A metalloprotease cleft is a demanding place for a binder: histidines, glutamates and backbone groups that need polar partners lie beside aromatic rings that favor nonpolar company. Here the cleft belongs to archaemetzincin from Pyrobaculum aerophilum, and the binder is a nanobody.

Target sequence: MRPRITVVAPSRIKPLEIPEFTTIWQFKDIDISHFLDLARGQCRADKVVEALSNGVKSPTVYVLDCDGYYPGLNFVFGLAVPVLKTAVVFTARLVGPRFEERLVKEITHEAGHLYGLAHCANPSCVMYFSNSLLDTDRKSPYFCPKCRENLARIL

Starting nanobody: QVQLVETGGGLVQPGGSLRLSCTASGFTSENTLDNWVRQAPGKGLEWLSSINRAGSRILYADSVKGRFTISRDNAKNTLYLQMNSLQPDDTAVYFCAKLEYSGGNGVIPYWGQGTQVTVSS

Modelled complex:
């Protein structure tokens, strides 16, 4: 029994298989100009989630064509706010031949946070903390056995 | 198992003060960015302040600068928010959030349950 998520993505992105979730895909080209910090050329991840969480009733991951950051950090691949049931994944740093693999992993990671999973110390678990694309490329798109057990307790 | 627990909320009159605490358990990472965030009734989530583990980088939102002070006690694994000159529009649920990071990059992995602050005359 796989938990459900909604993924809202730009129309250029085709539905992808997300192995750990039953996924409902929606497509919406969101104007990111409202979220840009012009001095940095980046989107404020917290403002994005705040704005996009309006009306969200079930766990939802937004995919945005922007480079995200959070105050005090140089960038983030995404941000999950479980109390708002809303997360964002930023695509700007995922580009390249492995884009789809990276996107699946980052969606899975943020969705795991929405369901209450913490970061995992196992570098091959999708819940492993990715500091770089190398970390993301090395980890699998799956929960490790420990994280899967933790998820079962939450569900 | 990581947990964050906020305490110190309550009812206060305008102009009053409160000190919020956030106690962390189950963490082993040294590299964290600690945050206070609030959600007012019917409003979105508002970032208020961040502090790194060393206390050497502290940031405030303009809406609270000069009235709120973030601090931490590493020996007690506790984050604090001293809130002075409180006004009715400071009424909100206040959350602590903890990011793990390396080299200044990160993801917010953990949130507390929140503590209610009500400012009313």
């Amino acid at each position: 029994m796989r938990p459900r998520i909604t993924v809202v993505a730009p129309s250029r992105i085709k539905p992808l298989e997300i192995p750990e979730f039953t996924t409902i895909w929606q497509f919406k080209d969101i104007d990111i100009s409202h979220f840009l910090d012009l001095a940095r050329g980046q989107c404020r991840a917290d403002k994005v989630v705040e704005a996009l969480s309006n009306g969200v009733k079930s766990p939802t991951v937004y995919v945005l064509d922007c480079d995200g950051y959070y105050p005090g950090l140089n960038f983030v691949f995404g941000l999950a706010v479980p109390v708002l049931k809303t997360a964002v994944v930023f695509t700007a740093r995922l580009v390249g031949p492995r884009f789809e693999e990276r996107l699946v992993k980052e969606i899975t990671h943020e969705a795991g946070h929405l369901y209450g999973l913490a970061h995992c110390a196992n570098p091959s678990c999708v819940m492993y903390f990715s500091n770089s694309l190398l970390d993301t490329d090395r980890k699998s798109p799956y929960f490790c056995p420990k994280c899967r057990e933790n998820l079962a307790r939450i569900l | 198992q990581v947990q964050l627990v906020e305490t110190g909320g309550g009812l206060v009159q305008p102009g009053g003060s409160l000190r919020l605490s956030c106690t962390a358990s189950g963490f082993t990472s040294e590299n964290t960015l600690d945050n206070w965030v609030r959600q007012a009734p019917g409003k979105g989530l508002e970032w208020l302040s961040s502090i790194n583990r060393a206390g050497s980088r502290i940031l405030y939102a303009d809406s609270v600068k000069g009235r709120f002070t973030i601090s931490r006690d590493n020996a007690k694994n506790t984050l604090y928010l001293q809130m002075n000159s409180l006004q009715p529009d400071d009424t909100a649920v206040y959350f602590c959030a903890k990011l793990e990071y390396s080299g200044g990059n990160g993801v917010i992995p953990y949130w507390g349950q929140g503590t209610q602050v009500t400012v009313s005359s």

Structures and outcomes alike are computed, not measured, with each effect judged by comparing scores of predicted interfaces. Each variant is made from, and compared with, the best design so far. All changes are in the binder, and numbering is sequential along each chain rather than by an antibody scheme.

Q: What does serine in place of Asn105, in CDR3, do?

A: The variant is superior by the score and is carried forward. Asparagine lay against target Phe75, whereas serine hydrogen-bonds to target His109. Nearby binder residues give up contacts with target Leu73, Phe129 and Asn131, suggesting that the loop settles differently in the cleft.

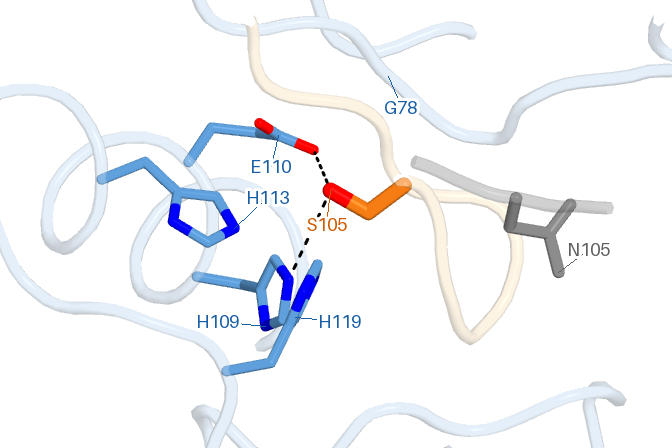
Serine (orange) in place of Asn105 (gray, old binder overlaid on the new pose), with target His109, Glu110, His113 and His119 in blue. The close-ups each come from a single predicted structure, whose polar contacts are dashed; the text goes by what most predictions agree on, which may be fewer bonds.

Q: What about aspartate in place of Glu100, methionine in place of Gly104 and asparagine in place of Ser105, all in CDR3?

A: By the score, this is inferior. Met104 adds packing against target Phe75 and Phe77, and Asn105 trades the hydrogen bond to target His109 for others to Glu106 and Ser130. Position 100 still only grazes target His119. Added contacts need not improve a design.

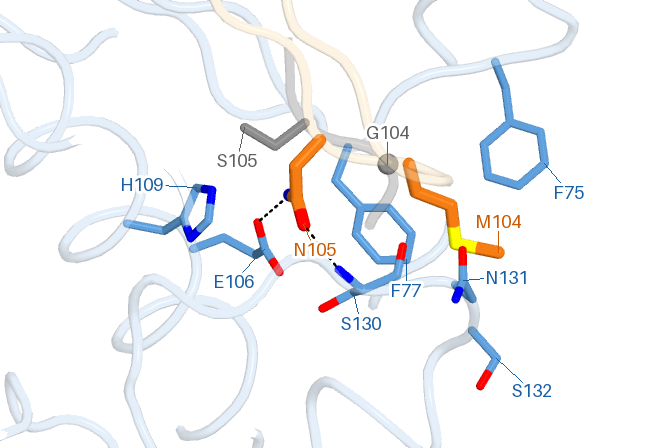
Asparagine in place of Ser105 and methionine in place of Gly104, with target Phe75, Phe77, Glu106 and His109.

Q: How do histidine in place of Asn35, valine in place of Tyr101 and histidine in place of Gly106 fare?

A: They are far inferior by the score, and no reliable complex is predicted. Previously, Asn35 in CDR1 hydrogen-bonded to target Tyr70, Tyr101 touched target Leu73, and Gly106 paired with the target backbone at Gly78 and Ala80. A ring may not fit that close pairing, but no change is isolated.

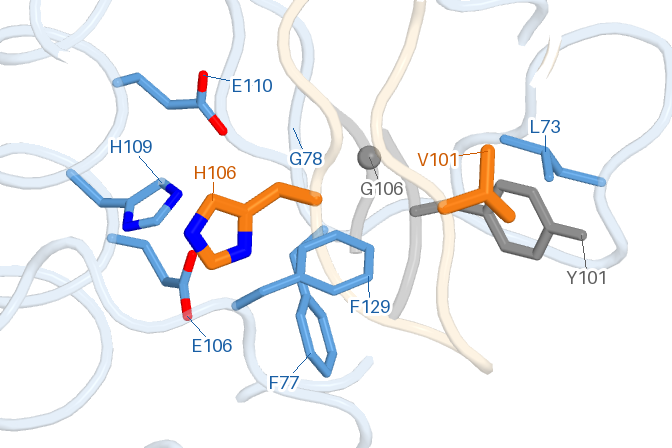
Histidine in place of Gly106 and valine in place of Tyr101, old binder overlaid on the new pose, with target Leu73, Gly78 and His109.

Q: What follows from phenylalanine in place of Ser29, alanine in place of Val107 and methionine in place of Pro109?

A: The result is superior by the score, and all three are kept. In CDR1, previously idle position 29 now rests on target His119 and Phe129. In CDR3, Ala107 exchanges valine's packing on target Ala80 and His113 for backbone hydrogen bonds to Gly78, Ala80 and Glu110. Proline had no lasting contact, while Met109 meets target Tyr70 and pairs with the Ala80 backbone. Replacing proline frees a backbone NH, which may help the loop lie along this target strand, though the credit belongs to the set.

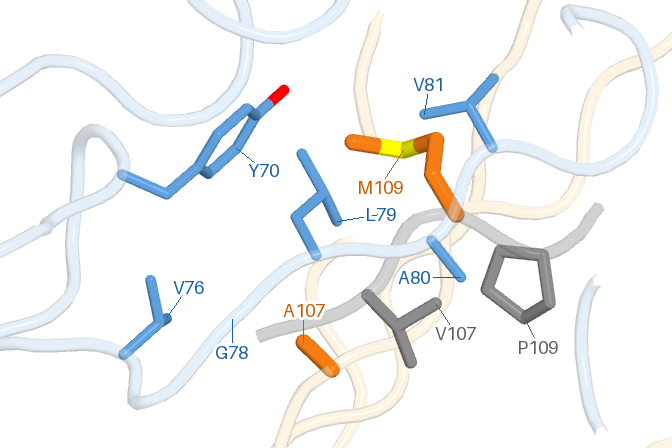
Alanine in place of Val107 and methionine in place of Pro109, old binder overlaid on the new pose, with target Tyr70, Gly78 and Ala80.

Q: And lysine in place of Arg57, phenylalanine in place of Gly104 and leucine in place of Ile108?

A: This set is inferior by the score. Phe104 reaches target Phe75 and Phe77, Leu108 retains target Pro82 and His113, and Lys57 in CDR2 loses a faint touch on target Gly72. Contacts elsewhere with target Tyr70, Pro71 and Phe129 disappear, perhaps outweighing the new packing.

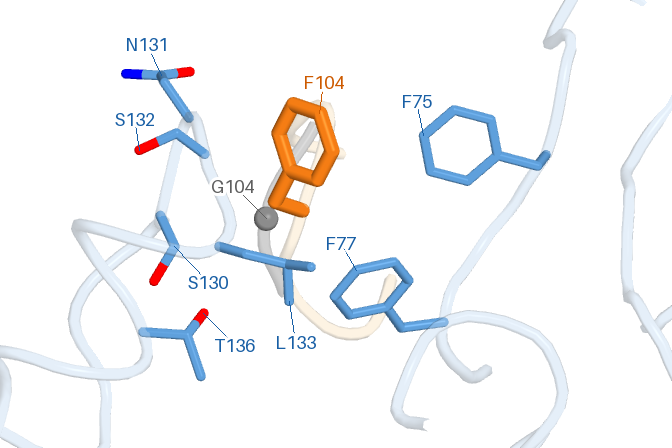
Phenylalanine in place of Gly104, with target Phe75, Phe77 and Ser130.

Q: What comes of aspartate in place of Ala54, in CDR2?

A: It scores as inferior. Neither residue holds a target contact. Binder Leu33 and Leu59 slip off target Tyr70 and Pro71, so the effect may be indirect.

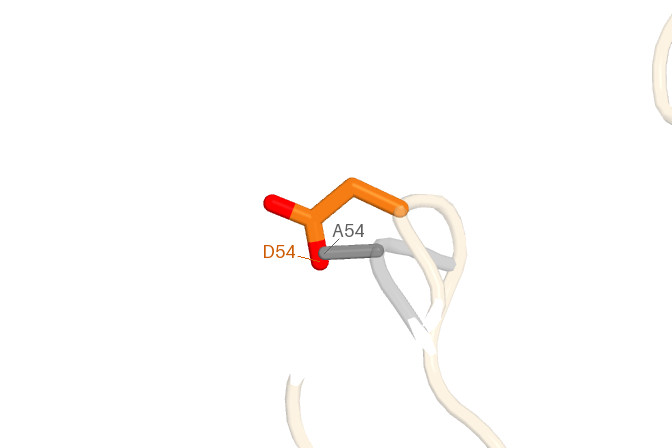
Aspartate in place of Ala54, with no target residue near enough to draw.

Q: How does isoleucine in place of Ser102, in CDR3, compare?

A: The score marks it inferior. Both residues touch target Phe129, but isoleucine has no hydroxyl to hydrogen-bond to the target's Ser130 backbone, a plausible cause.

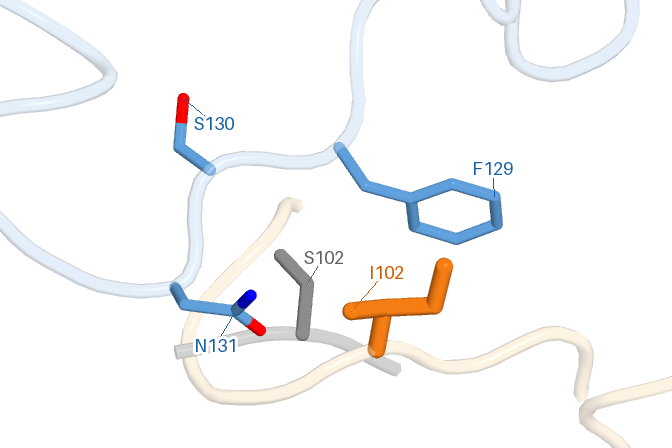
Isoleucine in place of Ser102, with target Phe129, Ser130 and Asn131.

Q: What about serine in place of Phe29, glycine in place of Ser105 and valine in place of Ala107?

A: Together they are far inferior by the score. Position 29 lets go of target His119 and Phe129. Gly105 leaves target His109 and bonds to the Ser130 backbone, which binder Gly104 releases. Val107 keeps the strand pairing but loses the bond to target Glu110. Any of these losses could contribute.

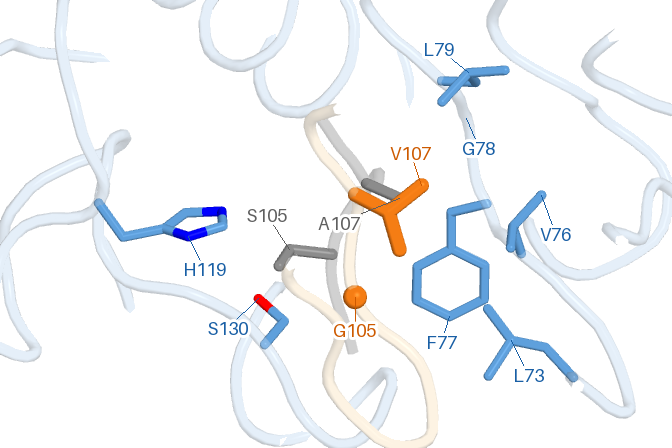
Valine in place of Ala107 and glycine in place of Ser105, with target Val76, Gly78, Leu79 and Ser130.

Q: What does isoleucine in place of Met109 do?

A: It proves far inferior by the score. Isoleucine keeps the contacts with target Tyr70 and Ala80 and adds Leu79, but binder Gly106 loses its hydrogen bond to target Glu106. Branching close to the backbone may displace the loop.

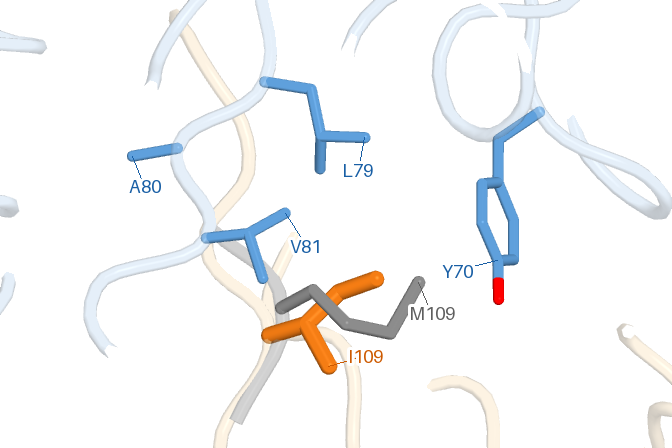
Isoleucine in place of Met109, with target Tyr70, Leu79 and Ala80.

Q: How do arginine in place of Asn35, serine in place of Gly104 and asparagine in place of Ala107 fare?

A: By the score they are far inferior, and the binder's placement becomes uncertain. The old residues hydrogen-bonded to the target at Tyr70, Ser130 and the Gly78 strand, respectively. Crowding is possible, but there are no dependable new contacts to show it.

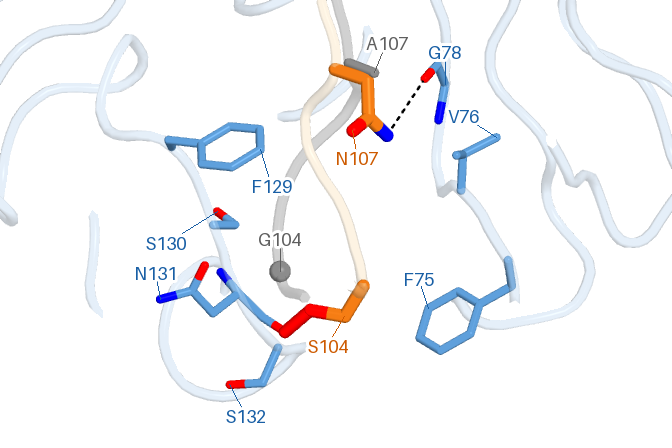
Asparagine in place of Ala107 and serine in place of Gly104, with target Phe75, Gly78 and Ser130.

Q: And tryptophan in place of Asn35, tyrosine in place of Gly104 and tryptophan in place of Gly106?

A: This variant is far inferior by the score, with no trustworthy pose. The glycines brought their backbones up to target Ser130, Thr136, Glu106 and His109, an approach that large rings may obstruct. Disturbing Asn35's bond to target Tyr70 could also matter.

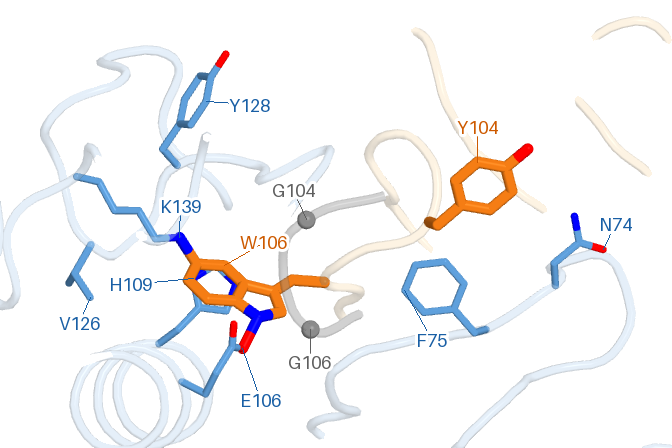
Tryptophan in place of Gly106 and tyrosine in place of Gly104, with target Phe75, Glu106 and His109.

Q: What follows from lysine in place of Asn31, valine in place of Gly104 and arginine in place of Gly106?

A: The outcome is far inferior by the score, and the prediction finds no convincing arrangement. Asn31 in CDR1 had leaned on target Phe129. The same two glycines gain side chains, again suggesting limited room without identifying a culprit.

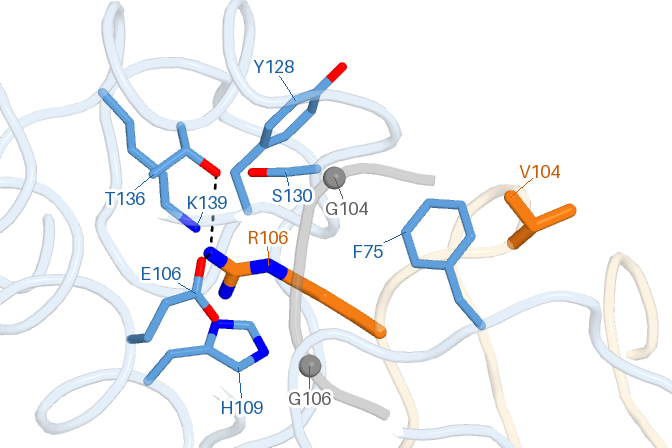
Arginine in place of Gly106 and valine in place of Gly104, with target Glu106, His109 and Ser130.

Q: How does alanine in place of Met109 compare?

A: Alanine is inferior by the score. The backbone bond to target Ala80 survives, but target Tyr70 loses both the methionine's packing and its hydrogen bond with binder Asn35. A methyl group seems too short to reach the ring.

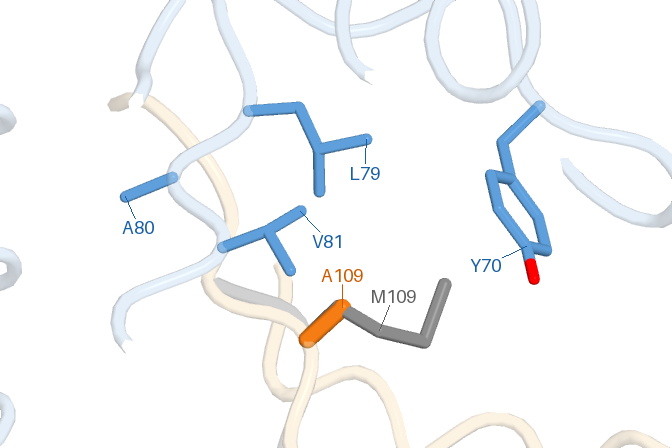
Alanine in place of Met109, with target Tyr70 and Ala80.

Q: What comes of arginine in place of Glu30, in CDR1?

A: Superior by the score, it becomes the best design so far. Neither side chain steadily touches the target, although binder Glu100 gains packing against target His119. The charge reversal may act indirectly; the contacts leave the reason open.

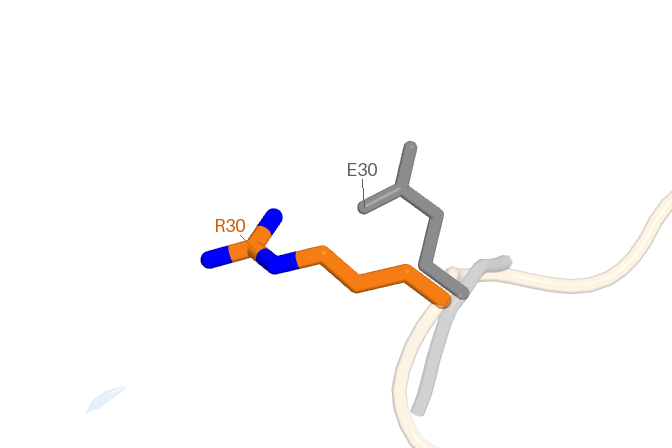
Arginine in place of Glu30, with no target residue near enough to draw.

Q: What about glutamine in place of Gly103, serine in place of Gly104 and aspartate in place of Ser105?

A: The combination scores as inferior. Gln103 swaps a backbone bond to target Ser130 for contact with Asn131, and Ser104 adds hydrogen bonds. Asp105 forms a salt bridge with target Lys139 but sits near target Glu106, where repulsion may offset it. Binder Phe29 also loses target His119 and Phe129.

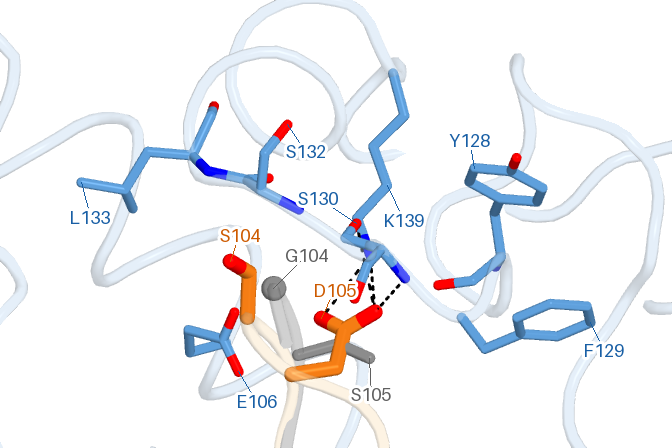
Aspartate in place of Ser105 and serine in place of Gly104, with target Glu106, Ser130 and Lys139.

Q: What does histidine in place of Glu100 do?

A: It leaves the design far inferior by the score. Like glutamate, histidine hydrogen-bonds to target His119 and lies against it and Phe129. Binder Phe29 loses both those rings, however, so competition for space, or the missing negative charge, may be responsible.

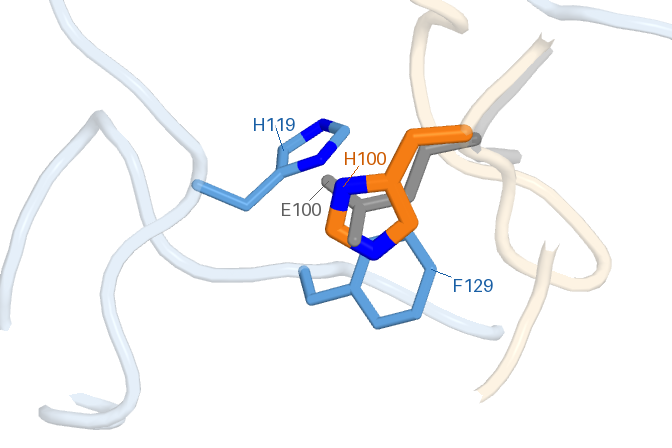
Histidine in place of Glu100, with target His119 and Phe129.

Q: How does serine in place of Gly104 fare alone?

A: It is about level by the score, so glycine stays. Serine preserves the backbone bonds to target Ser130 and Thr136, adding side-chain hydrogen bonds and contact with target Phe77. A small polar group apparently fits without benefit.

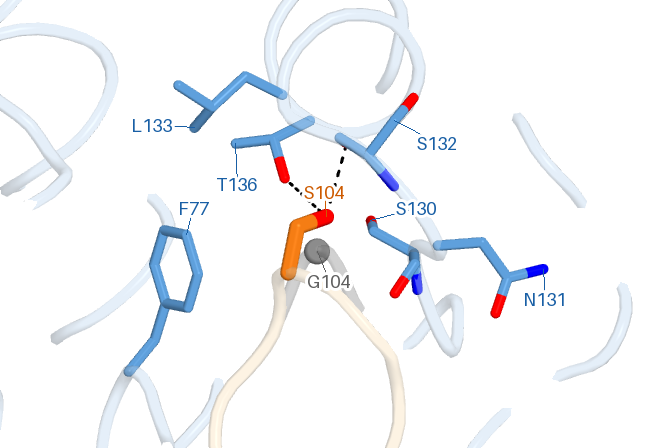
Serine in place of Gly104, with target Phe77, Ser130, Ser132 and Thr136.

Q: And histidine in place of Ser102?

A: The score rates it far inferior. Like isoleucine, it keeps target Phe129 but forfeits the bond to the Ser130 backbone. Binder Leu33 also leaves target Gly72 and Leu73, suggesting a wider shift.

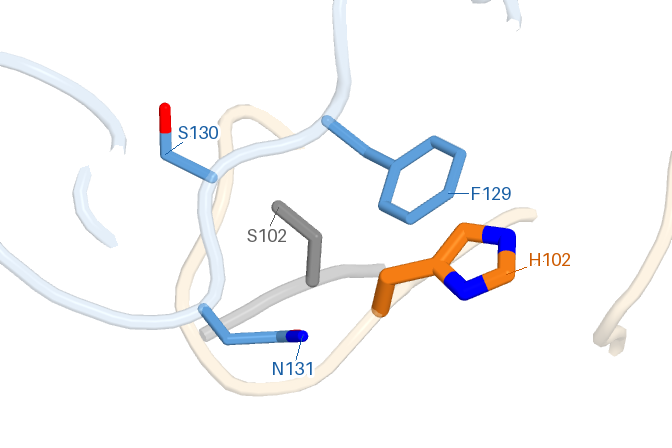
Histidine in place of Ser102, with target Phe129 and Ser130.

Q: What comes of asparagine in place of Ser105 alone?

A: This change is far inferior by the score. Asparagine still touches target His109 and adds hydrogen bonds to Ser130, but binder Gly103 loses its own backbone bond there, and binder Phe29 leaves target His119. The larger side chain may unseat its neighbors.

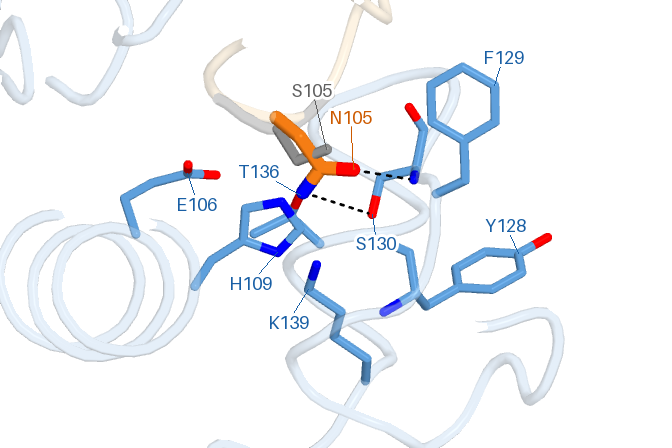
Asparagine in place of Ser105, with target Glu106, His109 and Ser130.

The best design overall carries Phe29, Arg30, Ser105, Ala107 and Met109. It is far superior to the start by the score, with a confidently predicted interface.

Final sequence: QVQLVETGGGLVQPGGSLRLSCTASGFTFRNTLDNWVRQAPGKGLEWLSSINRAGSRILYADSVKGRFTISRDNAKNTLYLQMNSLQPDDTAVYFCAKLEYSGGSGAIMYWGQGTQVTVSS

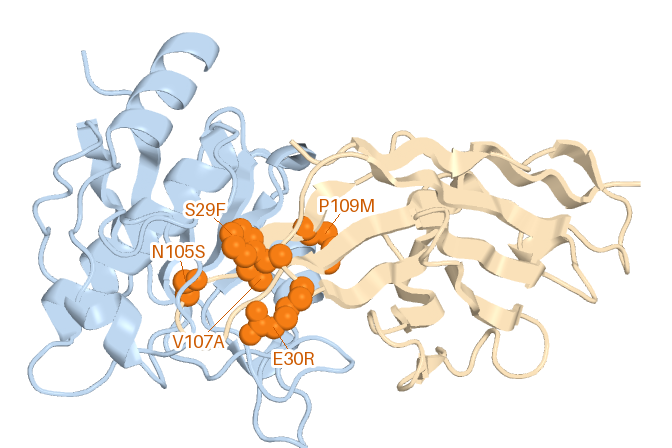
The final complex, with the target pale blue, the binder pale orange and side chains that differ from the start as orange spheres.

The predictions favor a CDR3 whose small residues at 103 to 107 bring its backbone into the cleft, to hydrogen-bond with target Gly78, Ala80, Glu106, Glu110 and Ser130. In the binder they prefer serine at 102 and 105, accept glycine or serine at 104, and favor long, unbranched methionine at 109, which joins Asn35 against target Tyr70. Binder Phe29 and Glu100 cover target His119 and Phe129, and arginine is preferred to glutamate at 30.

For predicted binding, avoid larger residues at 102 and 105, histidine at 100, aspartate at 54, and isoleucine or alanine at 109. Bulk at 35, 104 and 106 also looks unfavorable, though that evidence comes only from combined changes.